# An antibody Fv against a lactoylglutathione lyase-like lyase

The target is the lactoylglutathione lyase-like lyase from Spirochaeta thermophila.

Target sequence: MSIFDTFEIAQVAFIVRDIEKSARAWAALLGVDPPEPVITGPQEEAHTLYRGSPTPARARLAFIPAGQVTVELIEPDEHPSIWREFLDEGGEGLHHLGVYVKDLPQRARRIEALGFPLVQQGDYPGGRYAYMDTRSLLGVMLELLENF

Starting Fv, numbered sequentially along each chain: VH: QVQLQQSDAELVKPGASVKISCKASGYIFTLYYIHWAKQKPEQGLEWIGYIFLKLGLIKYNEKFKGKATLTADKSSSTAYMQLNSLTSEDSAVYFCKRGRDNHWGQGTTLTVSS VL: DIQMTQSPASLSVSVGETVTITCRASENIDDKIAWYQQKQGKSPQLLVYAADILADGVPSRFSGSGSGTQYSLKINSLQSEDFGSYYCQHYYRLPHTFGGGTRLEIK

Every structure and outcome here reflects a computed prediction of the interface, not a laboratory measurement.

## Heavy-chain CDR3 and the target's acidic residues

Heavy-chain D101N replaces an aspartate that sits close to another negative charge, target D33. This mutation greatly strengthens predicted binding, and the variant becomes the working design. The asparagine rests against target D33 and hydrogen-bonds to the backbone of target P34. A neutral amide of similar size probably helps by removing the repulsion while supplying a hydrogen-bond donor.

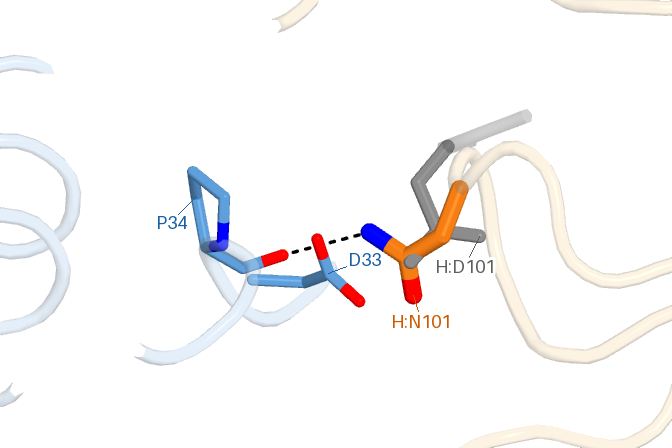
Heavy-chain D101N beside target D33 and P34, with the old side chain in gray, the new one in orange and target residues in blue. Each close-up shows one of several predicted models, with close polar atoms joined by dashes; a bond that most other predictions lack is treated as absent in the text.

Heavy-chain R100Y changes the neighboring arginine, which forms a salt bridge with target E20 and lies against target E36. The predicted outcome is a large loss of binding, so the arginine stays. The variant cannot be placed reliably on the target. Tyrosine has no positive charge, and losing the salt bridge on this acidic surface is a likely cause.

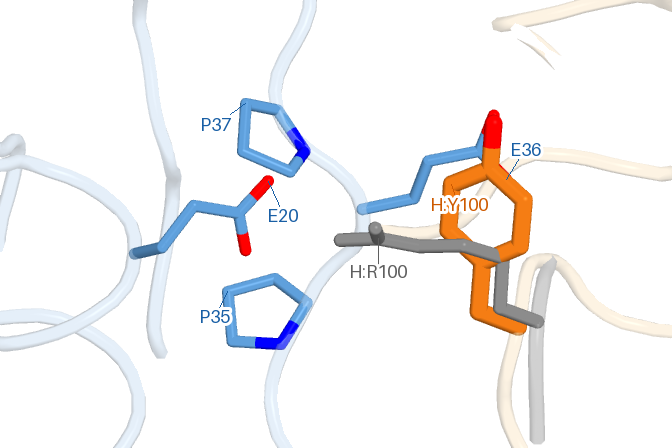
Heavy-chain R100Y, laid onto the earlier design's pose, with target E20, P35, E36 and P37.

## Heavy-chain CDR1 and CDR2

Heavy-chain Y32F removes the hydroxyl from a CDR1 tyrosine that touches target P65 in the working design. In this variant, modelled recognition of the target is far poorer, and the mutation is dropped. No dependable bound arrangement emerges. The proline contact alone does not explain this, since the ring survives; the site may prefer an aromatic residue with more reach or a polar group.

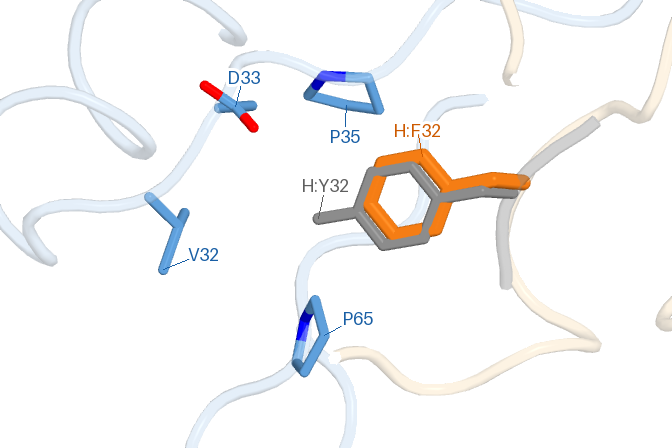
Heavy-chain Y32F with target V32, D33, P35 and P65.

Heavy-chain G56I adds a branched side chain in CDR2, where glycine only grazes target P125 and G126. With this mutation, binding is expected to weaken sharply, so glycine remains. The predicted complex is too uncertain to read contacts from. Isoleucine branches right beside the backbone and may restrict the shape this loop can adopt.

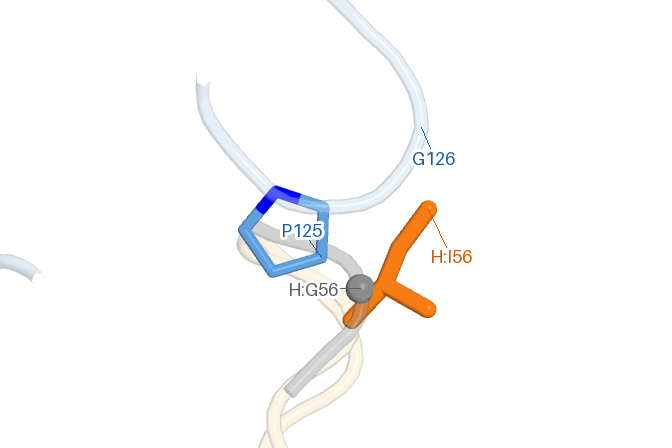
Heavy-chain G56I with target P125 and G126.

## The light-chain edge

Light-chain Y49M replaces a framework tyrosine in faint contact with target R24 and P34. The change decreases predicted affinity and is not kept. Methionine makes no lasting contact with the target. The rigid ring may contribute more than its light touch suggests, or it may support the nearby binding loops.

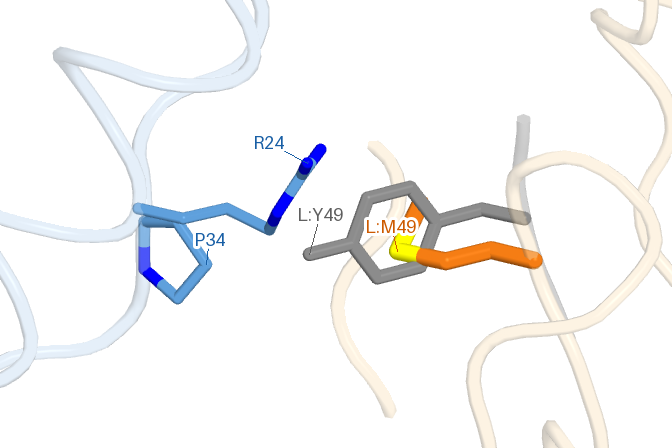
Light-chain Y49M with target R24 and P34.

Light-chain K32W exchanges a CDR1 lysine, close to the similarly charged target R60, for a large neutral ring. It greatly weakens predicted binding, and the working design keeps lysine. The variant has no well-defined position on the target. Tryptophan may be too bulky or too nonpolar for these charged surroundings, outweighing any relief from repulsion.

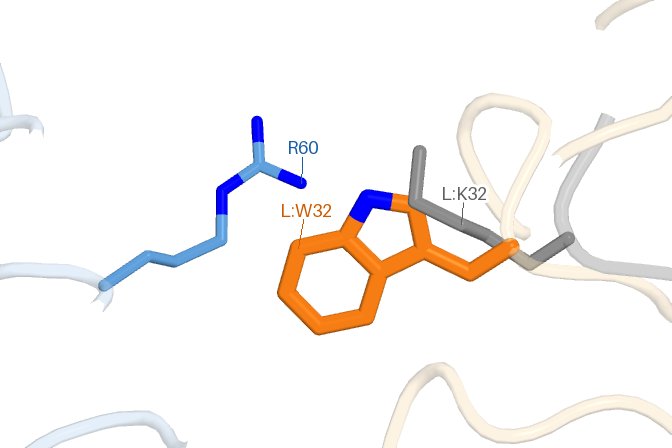
Light-chain K32W with target R60.

## The heavy-chain loops over the target's strands

Heavy-chain L31N puts a polar amide in place of a CDR1 leucine that nestles against target P65 and T70. The computed outcome is a large loss of binding, so leucine is retained. The prediction settles on no reliable complex. Asparagine probably covers this largely nonpolar patch poorly, and burying an amide without hydrogen-bond partners is costly.

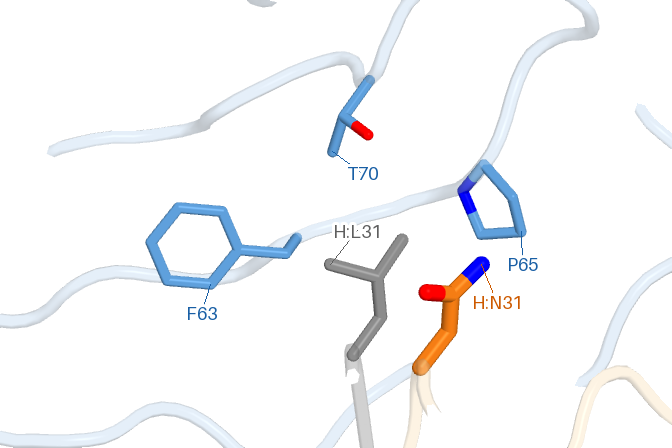
Heavy-chain L31N with target F63, P65 and T70.

Heavy-chain Y33P removes a CDR1 tyrosine that lies along target E36, P37 and V38 and hydrogen-bonds to the P37 backbone. Predicted recognition is better in this variant, which becomes the working design. Proline touches only target E36. Elsewhere, heavy-chain L55 trades target Y124 for target L61, and light-chain K32 comes against target E20. A compact, rigid residue may let the Fv seat more favorably, even though it gives up direct contacts.

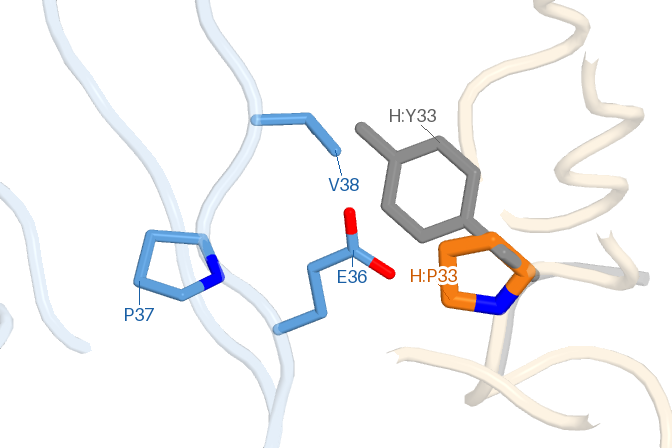
Heavy-chain Y33P with target E36, P37 and V38.

Heavy-chain L53P alters a CDR2 residue that has no consistent contact with the target. When it is applied, modelled binding strengthens, and the mutation is carried forward. Proline does not engage the target either, but other contacts shift. Heavy-chain L31 reaches target F63, heavy-chain Y50 meets target V38, and heavy-chain L55 returns to target Y124 while leaving target V38 and L61. The benefit therefore seems indirect, perhaps from a stiffer loop that positions its neighbors better.

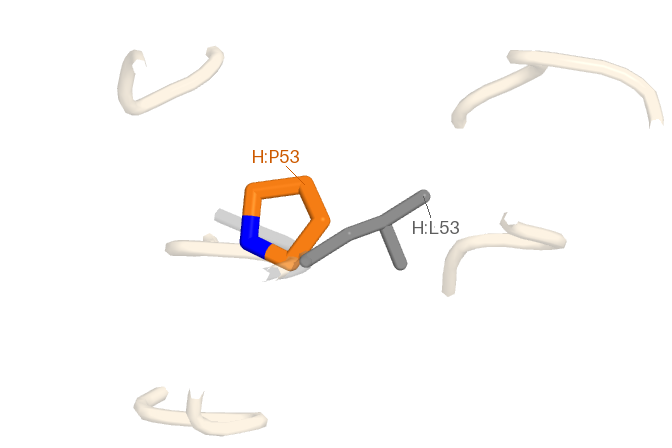
Heavy-chain L53P, with no target residue near enough to be drawn.

## Light-chain CDR2

Light-chain I53W enlarges a residue that leans on target R24. The change leaves predicted affinity about the same, and the working design keeps isoleucine. Tryptophan also contacts target R24, while light-chain Y49 loses its contact with that residue. The larger ring may simply redistribute existing packing.

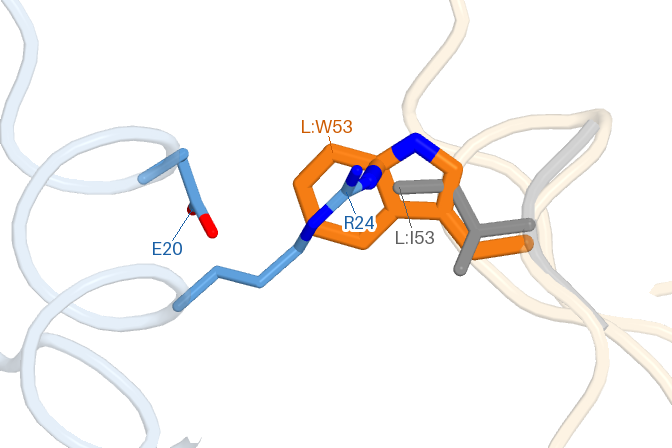
Light-chain I53W with target E20 and R24.

## Heavy-chain CDR1 along target D33 to V38

Heavy-chain Y32W enlarges the tyrosine that now hydrogen-bonds to the backbone of target D33 and touches target P35. The predicted outcome is a gain in binding, and tryptophan joins the working design. Its ring spreads over target D33, P34 and P35. Heavy-chain R100 exchanges a salt bridge to target E36 for a backbone hydrogen bond, and heavy-chain R98 and N101 stop packing against target D33. Aromatic faces pair well with proline rings, so broader coverage plausibly outweighs those losses. A preference for a larger ring would also fit the poor result with phenylalanine.

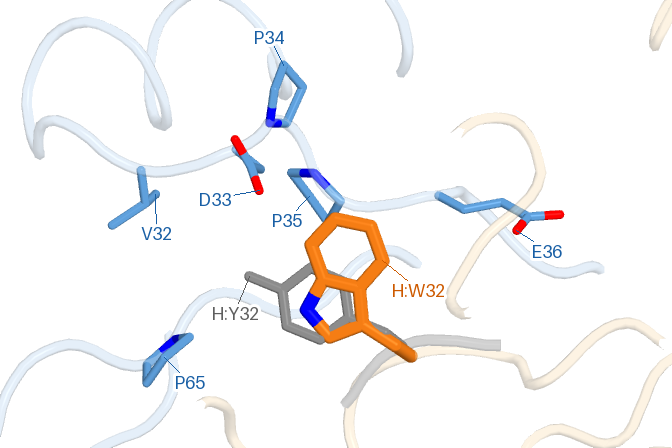
Heavy-chain Y32W with target V32, D33, P34, P35, E36 and P65.

Heavy-chain P33N replaces the proline, by now in contact with target E36 and V38, with a more flexible polar residue. In this variant, computed recognition is poorer, so proline stays. Asparagine touches and hydrogen-bonds to target E36, and heavy-chain N101 and H103 gain contacts with target D33. However, heavy-chain L31 loses target T70, heavy-chain Y50 loses target V38, and the backbone hydrogen bond between heavy-chain R100 and target E36 disappears. The new polar contacts apparently do not compensate for the fit that proline supports.

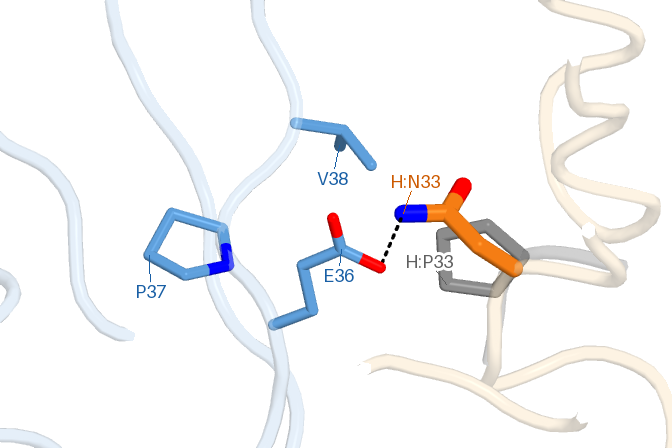
Heavy-chain P33N with target E36, P37 and V38.

## Heavy-chain CDR2 and the adjoining CDR1

Heavy-chain L55Y introduces a larger, polar-tipped ring where leucine contacts target F63 and Y124. With this mutation, binding is expected to weaken greatly, and the variant is set aside. Tyrosine keeps those contacts, adds target L61 and hydrogen-bonds to target Q11. Heavy-chain H103 also bonds to target D33, and light-chain I53 meets target R24. These added contacts do not explain the result, though crowding or the cost of burying a hydroxyl could contribute.

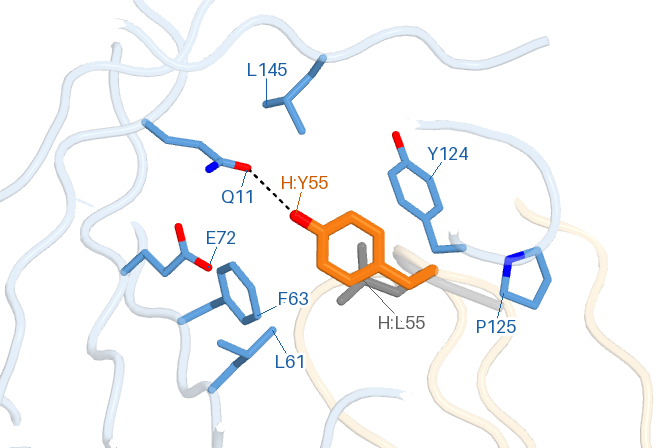
Heavy-chain L55Y with target residues including Q11, L61, F63 and Y124.

Heavy-chain P33Y restores the starting tyrosine in place of the proline that sits against target E36 and V38. The change sharply decreases predicted affinity, and proline is kept. No trustworthy binding geometry is found. The penalty exceeds the earlier gain from proline, which suggests that the interface, now carrying heavy-chain P53 and W32, has less room for tyrosine here.

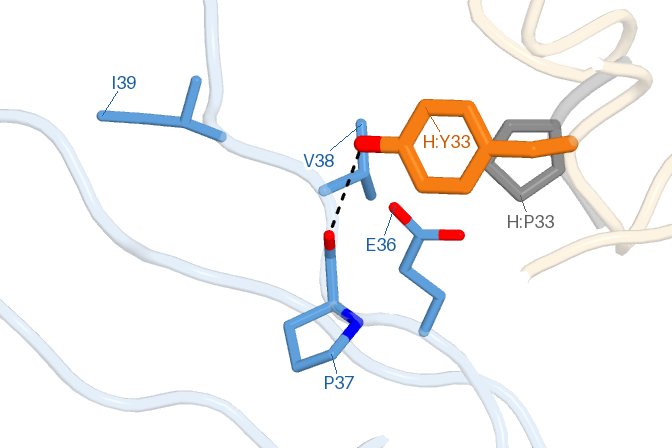
Heavy-chain P33Y with target E36, P37, V38 and I39.

Heavy-chain G56Y places an aromatic ring where glycine just brushes target P125. It leaves predicted binding essentially as it is, so glycine stays. Tyrosine lies against target P125 without a clear benefit. Since a large residue is tolerated, the trouble with isoleucine more likely comes from its branching than from its size.

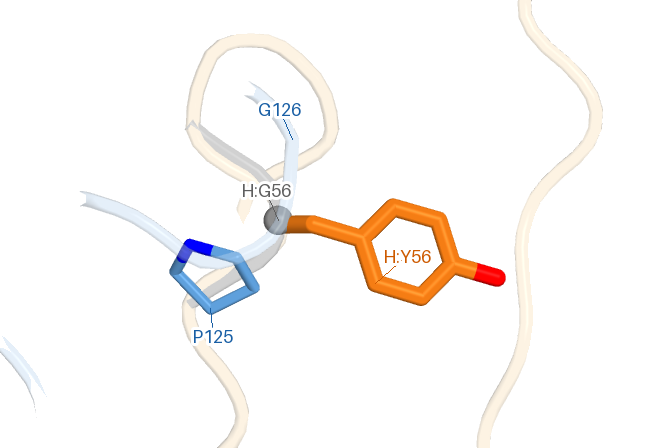
Heavy-chain G56Y with target P125 and G126.

## The whole interface

The best design carries heavy-chain Y32W, Y33P, L53P and D101N, with the light chain unchanged. It is predicted to bind far better than the starting Fv, and its interface is modelled with confidence.

Final sequence: VH: QVQLQQSDAELVKPGASVKISCKASGYIFTLWPIHWAKQKPEQGLEWIGYIFPKLGLIKYNEKFKGKATLTADKSSSTAYMQLNSLTSEDSAVYFCKRGRNNHWGQGTTLTVSS VL: DIQMTQSPASLSVSVGETVTITCRASENIDDKIAWYQQKQGKSPQLLVYAADILADGVPSRFSGSGSGTQYSLKINSLQSEDFGSYYCQHYYRLPHTFGGGTRLEIK

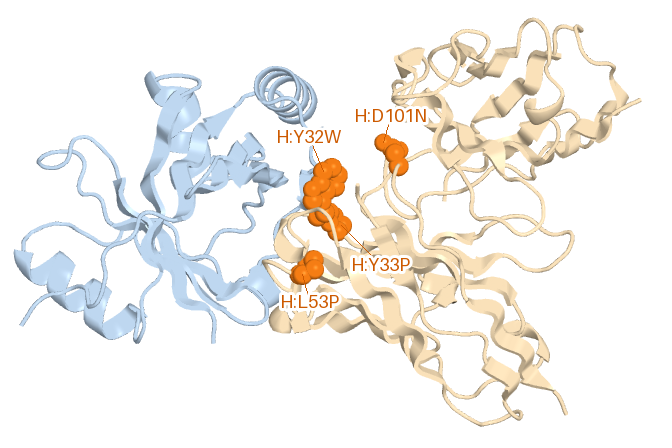
The final complex, with the target in pale blue, the binder in pale orange and side chains that differ from the start as orange spheres.

The predictions favor an interface led by the heavy chain, with positive or neutral CDR3 residues facing the target's acidic groups. Heavy-chain R98 pairs with target D33, and heavy-chain R100 with target E20, while heavy-chain position 101 does better as an amide than as an acid. Heavy-chain H35 hydrogen-bonds to target E36, and heavy-chain K54 to target Q11 and Y100, although no variant tests heavy-chain H35, K54 or R98.

For the nonpolar surfaces, the predictions favor leucine at heavy-chain 31 against target F63, P65 and T70, and tryptophan at heavy-chain 32 over target D33 to P35. Leucine also suits heavy-chain 55, against target F63 and Y124. Prolines are preferred at heavy-chain 33 and 53, probably for the loop shapes they support.

The predictions disfavor asparagine at heavy-chain 31 or 33, phenylalanine at heavy-chain 32, tyrosine at heavy-chain 33, 55 or 100, and isoleucine at heavy-chain 56. Light-chain K32 and Y49 fare better than the replacements tried, and larger rings at light-chain 53 or heavy-chain 56 bring no clear gain. Overall, modelled binding to this target seems to depend more on compatible charge and a close fit than on added bulk or extra hydrogen bonds.